# Designing a nanobody against a ParB-like nuclease domain-containing protein

Target, a ParB-like nuclease domain-containing protein from Burkholderiaceae (possibly a single domain of it): MNCPLVDDDTIQAYARAVIEAEGFAAFRPTAPAYRYAVAGLSSERFPPERLHTLPIAEIEPPLRDVGVALFPRAKRILDGMLRGDALPPIYLELLPEIPGPYRYRTTDGFHRFHLSRVLSFSQIPAIVWLSFE

Starting nanobody, numbered sequentially along its chain: QVQLQESGGGLVQAGGSLRLSCKASGIIFSLFVMTWYRQAPGKERELVALIGKNGAIITVDSVKGRFTISRDNVQNTVYLEMNNLKPEDTAVYYCNADDVRADENYWGQGTQVTVSS

In silico complex, binder last:
Amino acid sequence: MNCPLVDDDTIQAYARAVIEAEGFAAFRPTAPAYRYAVAGLSSERFPPERLHTLPIAEIEPPLRDVGVALFPRAKRILDGMLRGDALPPIYLELLPEIPGPYRYRTTDGFHRFHLSRVLSFSQIPAIVWLSFE
Amino acid sequence: QVQLQESGGGLVQAGGSLRLSCKASGIIFSLFVMTWYRQAPGKERELVALIGKNGAIITVDSVKGRFTISRDNVQNTVYLEMNNLKPEDTAVYYCNADDVRADENYWGQGTQVTVSS
Repeated sequence: MNCPLVDDDTIQAYARAVIEAEGFAAFRPTAPAYRYAVAGLSSERFPPERLHTLPIAEIEPPLRDVGVALFPRAKRILDGMLRGDALPPIYLELLPEIPGPYRYRTTDGFHRFHLSRVLSFSQIPAIVWLSFE
Repeated sequence: QVQLQESGGGLVQAGGSLRLSCKASGIIFSLFVMTWYRQAPGKERELVALIGKNGAIITVDSVKGRFTISRDNVQNTVYLEMNNLKPEDTAVYYCNADDVRADENYWGQGTQVTVSS
């Protein structure tokens, strides 16, 4: 893909175009976030304080690689969200204390972020990597 | 009242070209991401091409290199230049305008493109 810089408004419109093309435009969430599972995880590896359901509005939207990857994988994720399948949480890191609207940045789960937002979920299941608490 | 009016469709032979236009009224056009979709009989509507507010373009692989989307913010018009047309491009083509921040989304009525072999 040739890369003029893609802004977040364009990515959101693209995600909306994807859900339209896959037949999900009428989807309305019945919970704040998609259903998640953390299969096989121990509290030592994923202690409860790292697993949260967090407001999507506090997460910096990922801007790179979305146009390349979103379309081929979107149907599988959307079908899972519609059926209420347990999907993995996304991974976040805490952003530094700097003026701005975001507290977190996504390090993994870009597709689940963009699809959750465009489907009008208010929150997203996430694991936050912290150096300390 | 918001209106999106597509034009430029018609019957064309395979290998031919058409230019679709979609003129918008009743919106602040420069705030909208503009998208062309198409729908063939018995099929779901599919994305063709999208152009963002800053001119960023996303085009689906099946038409890449043959179709070009562009916009004119002075004339409030988005275009789809279609070259080397194939019978599988036959569909009703729809214009969509989306301002995600304002939660505004509008559709045109569609224009028929028919490509004969």

All structures here, and every gain, loss or tie, come from computation rather than measurement.

Step 1. D103Y, in the binder's CDR3, gives a poorer predicted binder than the starting design, which remains the running best. The aspartate lies at the edge of target R16, whose positive charge it complements. With tyrosine the complex cannot be modelled reliably, so the cause is uncertain, though added bulk may be a problem.

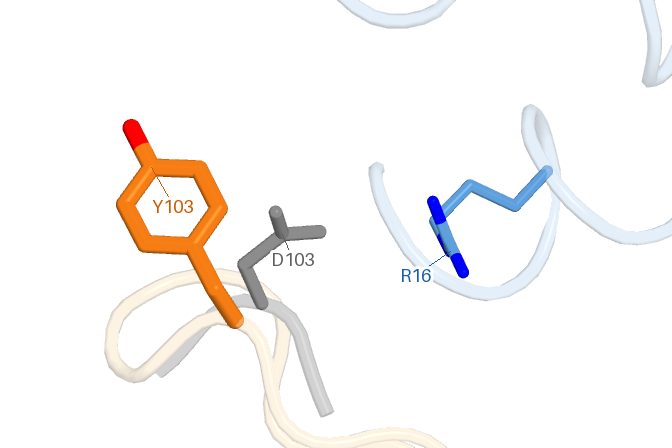
D103Y beside target R16, with the old side chain in gray, the new one in orange and target residues in blue. Here and below, any dashes link polar atoms that lie close in one sampled model; the text goes by what most predictions agree on, which may be fewer bonds.

Step 2. A56Y, in CDR2, is favored by the calculation and joins the running best. Alanine reaches only V6 in the loop near the target's N-terminus, whereas tyrosine also covers P4. Binder D98 gains contact with target A13 as well. A broad ring against nonpolar proline and valine plausibly buries more surface than a methyl group can.

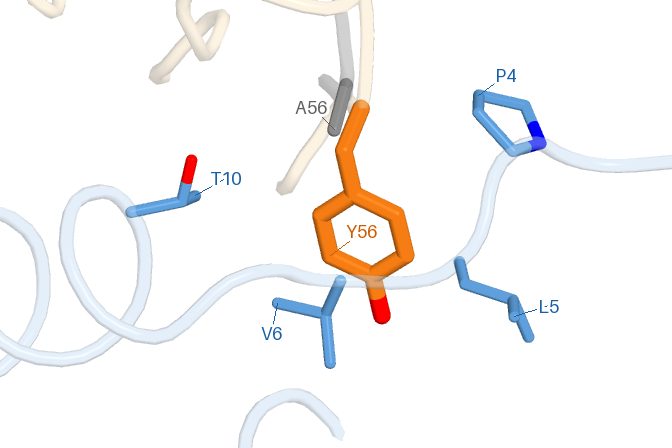
A56Y with target P4, L5, V6 and T10.

Step 3. With V33S in CDR1, the design is expected to be a stronger binder, and the edit is kept. Valine rests against T10 and A13 of the target helix, while serine only grazes them. Elsewhere, binder Y37 gains a hydrogen bond to the backbone of target A17 and binder Y56 reaches target T10, although binder D98 leaves target A13. The smaller side chain may let its neighbors settle more closely around the helix.

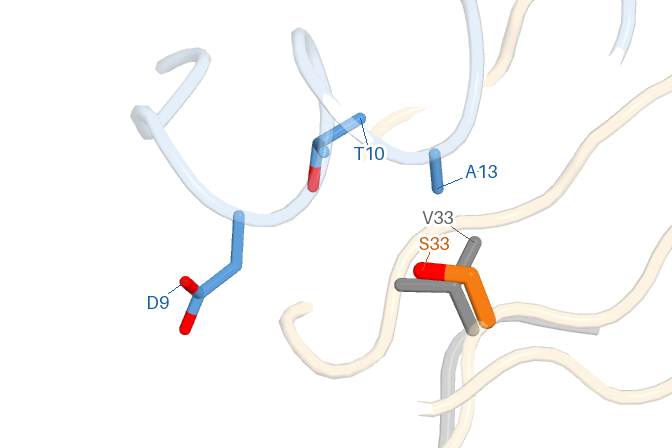
V33S with target D9, T10 and A13.

Step 4. A102S, in CDR3, leaves predicted binding about the same and is not adopted. Neither alanine nor serine makes lasting contact with the target, so the added hydroxyl has no evident partner there. Binder Y56 loses touch with target P4, at no clear cost.

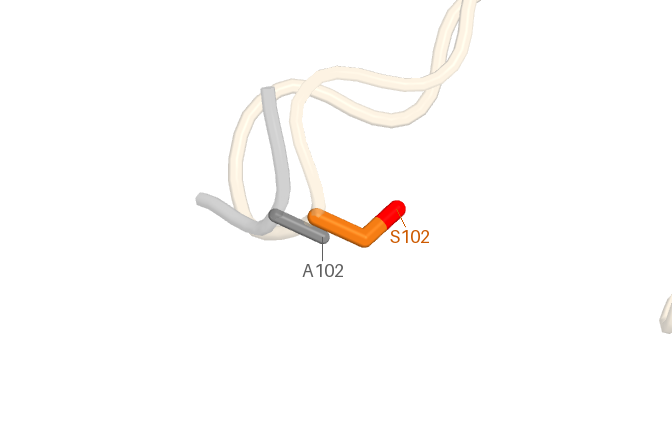
A102S, with no target residue near enough to draw.

Step 5. I28T+D98Y+A102S+D103G yields a better predicted binder, and all four edits enter the running best. In CDR3, D98 and D103 both form salt bridges with target R16 before the change. Afterward, Y98 lies against target A13 and R16, and G103 is off the interface, as positions 28 and 102 are throughout. Binder N54 and N105 gain hydrogen bonds to target D7 and E20, respectively. The hydrogen bond from binder Y37 disappears, along with the close contacts of binder V100 with target R16 and binder R101 with target D9, though the R101 salt bridge survives. An aromatic ring can lie along an arginine, which may offset the lost charge pairs, but no single edit can be given the credit.

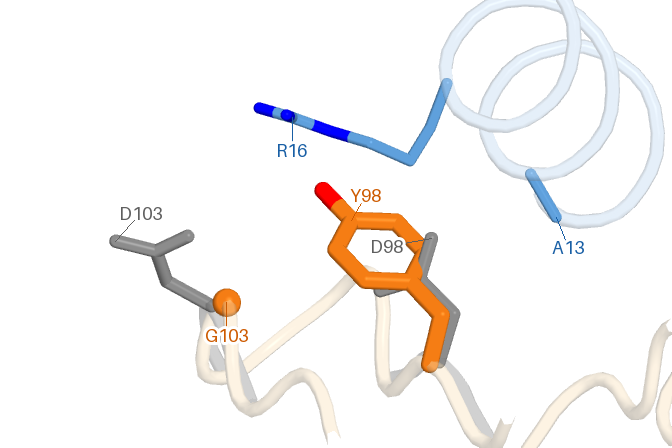
D98Y and D103G with target A13 and R16.

Step 6. Y98R is strongly disfavored by the calculation and is dropped. It removes the ring covering target A13 and R16, and the variant finds no dependable binding arrangement. Repulsion is a reasonable suspect, since a positive side chain now occupies a position next to R16 that has accommodated both aspartate and tyrosine.

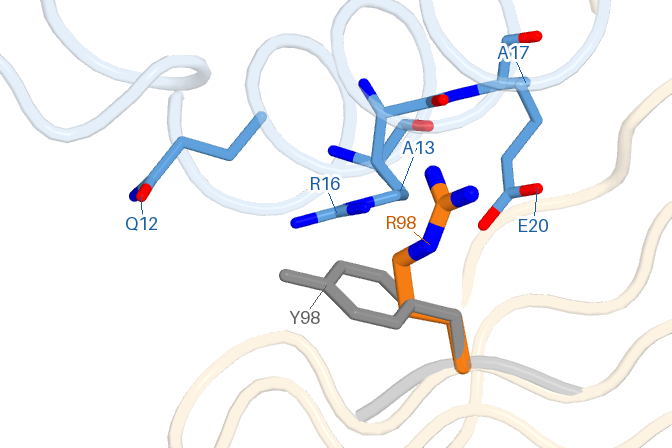
Y98R laid onto the earlier design's pose, with target Q12, A13, R16, A17 and E20.

Step 7. G52P, in CDR2, makes a much poorer predicted binder, so glycine stays. The glycine just brushes target T10, and with proline the binder's placement becomes uncertain. Proline adds bulk and restricts the backbone, which could distort the loop that presents binder K53, N54 and Y56.

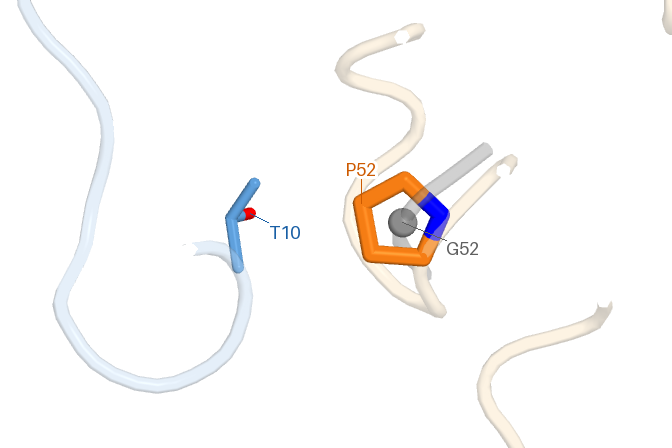
G52P beside target T10.

Step 8. L50I+G55P+I58Y+R101Q is expected to be a far weaker binder and is set aside. In the running best, CDR2 residues L50 and I58 flank target Y14, with L50 also meeting A13. Binder G55 skims target P4, and binder R101 pairs with target D9. The variant gives no trustworthy complex to inspect. Reshaped hydrophobic contacts, a stiffer loop or the missing charge could each contribute.

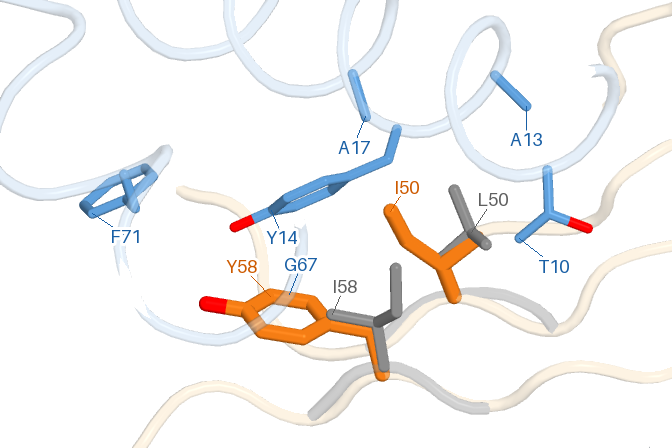
L50I and I58Y laid onto the earlier design's pose, with target T10, A13, Y14, A17, G67 and F71.

Step 9. The calculation heavily disfavors T35S, in CDR1, and threonine is retained. Threonine makes glancing contact with target A17, which serine loses. So small a difference hardly explains so large an effect, though the missing methyl group might also support neighboring binder side chains.

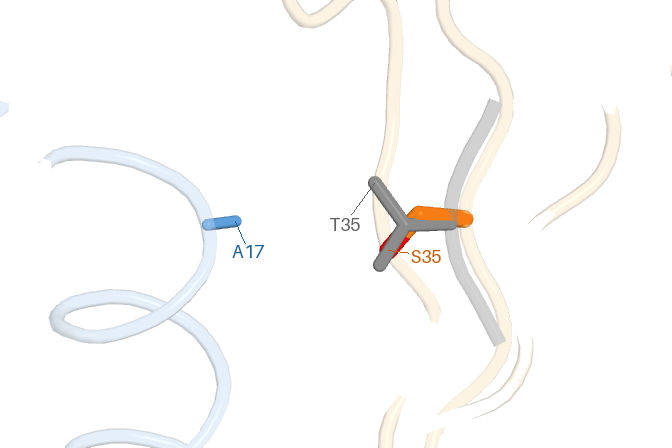
T35S beside target A17.

Step 10. L50F is neither favored nor disfavored by the calculation, and the running best keeps leucine. Phenylalanine preserves the contacts with target A13 and Y14 and adds T10. Binder Y37 regains its hydrogen bond to the target A17 backbone, binder L47 reaches target V18, and binder V100 shifts from target A13 to D9. Meanwhile, binder N54 loses its bond to target D7, and binder Y56 leaves target L5. The site appears to accept a larger hydrophobic group, with gains and losses roughly cancelling.

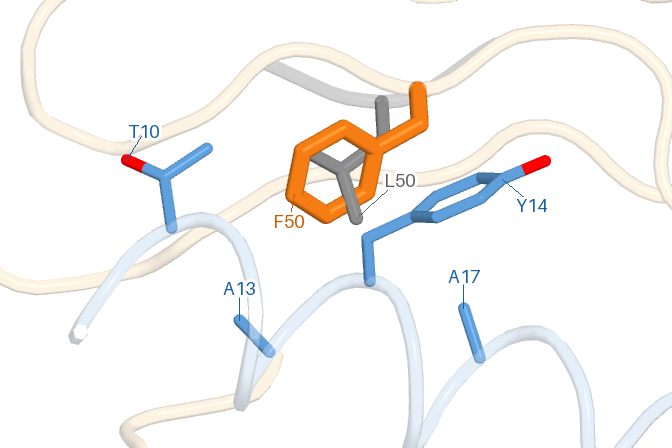
L50F with target T10, A13, Y14 and A17.

Step 11. G55R+Y56M+I58V+N105S produces a much poorer predicted binder and is discarded. Binder Y56 spans target P4, L5, V6 and T10, but methionine holds only L5 and T10. Arginine at 55 loses glycine's light contact with P4, while valine at 58 still meets target Y14. Hydrogen bonds from binder 105 to target E20 and from binder N54 to the target L5 backbone also vanish. A looser grip on the target's N-terminal loop is a plausible cause, although the edits are not separated.

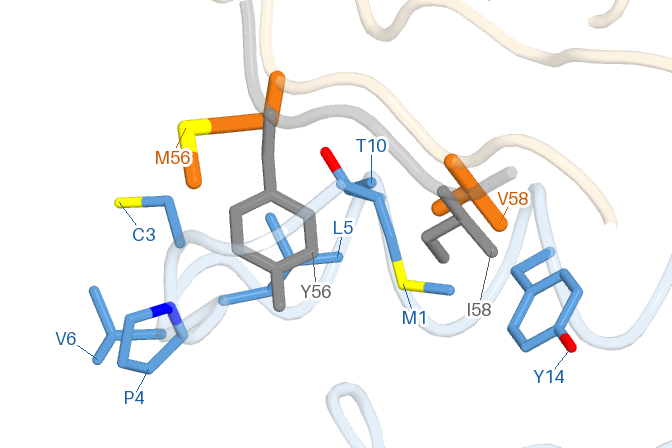
Y56M and I58V with target M1, C3, P4, L5, V6, T10 and Y14.

Step 12. With V100F, in CDR3, the design is expected to be a far weaker binder, so valine stays. Valine fits against target Q12 and A13. Phenylalanine keeps Q12 but trades A13 for D9. The ring may be too large for the spot over the alanine, ending up beside a charged residue that suits it less.

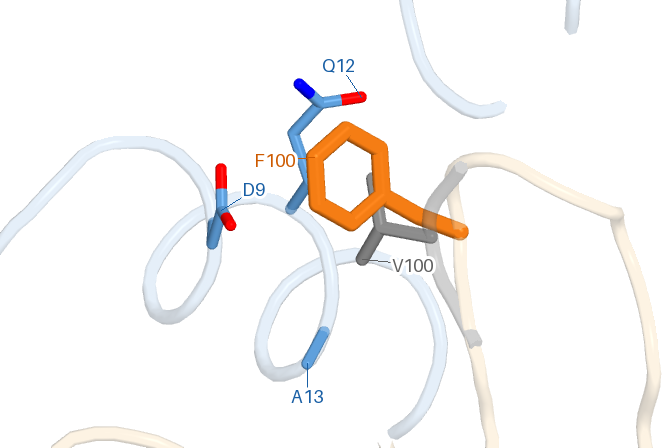
V100F with target D9, Q12 and A13.

Step 13. N54H+I58L+V100Y+R101Y is sharply disfavored by the calculation and is not carried forward. It replaces the binder residues that hydrogen-bond to target L5 and D7 (N54), touch Y14 (I58), cover Q12 and A13 (V100), and pair with D9 (R101). No convincing complex emerges. Another ring at 100 echoes step 12, but any of these edits could share the responsibility.

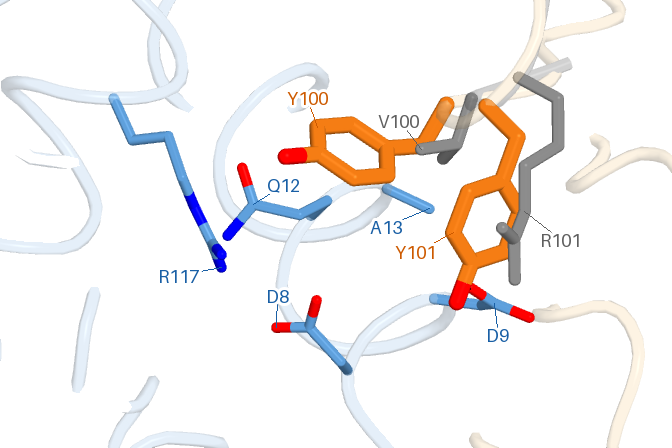
V100Y and R101Y with target D8, D9, Q12, A13 and R117.

Step 14. N105T, in CDR3, is about as good a predicted binder as the running best, which stays unchanged. Threonine loses asparagine's hydrogen bond to target E20, while binder V100 gains contact with target D9. The bond seems dispensable, perhaps because exposed polar groups can bond to water instead.

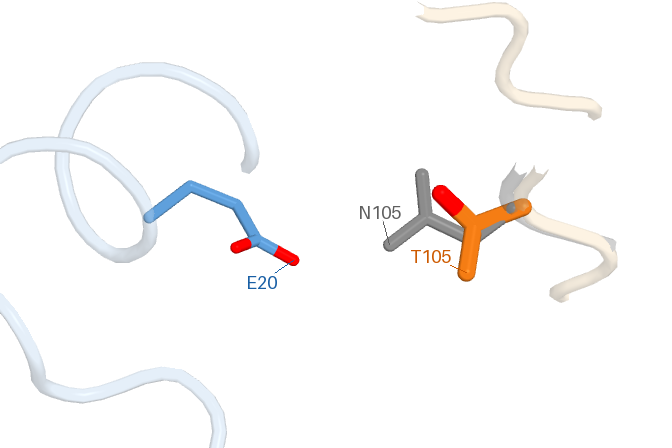
N105T beside target E20.

Step 15. G55S+Y56L+V100G+N105S is a far poorer predicted binder and is rejected. The edits alter the glycine near target P4, remove the ring over the target's N-terminal loop, strip away the side chain on target Q12 and A13, and replace the hydrogen-bond partner of target E20. The resulting complex is too uncertain to interpret. Lost nonpolar contact at binder 56 and 100 is a likely contributor, but neither edit is tested alone.

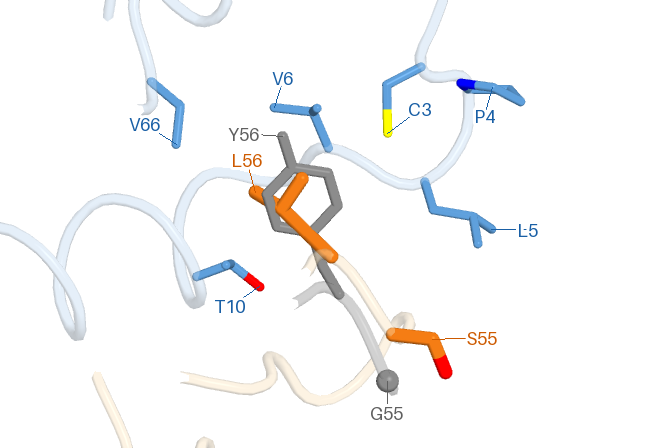
Y56L and G55S with target C3, P4, L5, V6, T10 and V66.

The best design overall comes from step 5 and carries I28T+V33S+A56Y+D98Y+A102S+D103G. It is expected to be a much stronger binder than the starting nanobody, with moderate confidence in its modelled interface.

Final sequence: QVQLQESGGGLVQAGGSLRLSCKASGITFSLFSMTWYRQAPGKERELVALIGKNGYIITVDSVKGRFTISRDNVQNTVYLEMNNLKPEDTAVYYCNAYDVRSGENYWGQGTQVTVSS

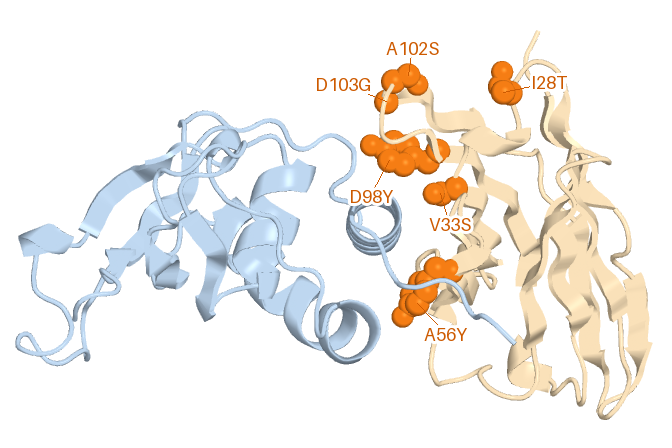
The whole final complex, with the target in pale blue, the binder in pale orange and side chains that differ from the start as orange spheres.

Against this target, the predictions favor a binder that covers the helix face from D9 to E20 and the loop just before it. The target loop is best served by tyrosine at binder 56, with N54 hydrogen-bonding to target L5 and D7. Along the helix, hydrophobic binder residues L47, L50 and I58 surround target Y14, and phenylalanine is tolerated at 50. A compact valine at binder 100 fits target Q12 and A13, while tyrosine at 98 lies against target A13 and R16. Positive binder residues K53 and R101 complement target D9, and framework Y37 and W107 meet target E20, although these roles are not tested individually.

The calculations also prefer serine over valine at binder 33, threonine over serine at 35, and glycine over proline at 52. They argue against arginine at 98 and against bulky rings at 100 and 103. Combinations that replace G55 or Y56 also fare badly, though the individual culprits remain unresolved.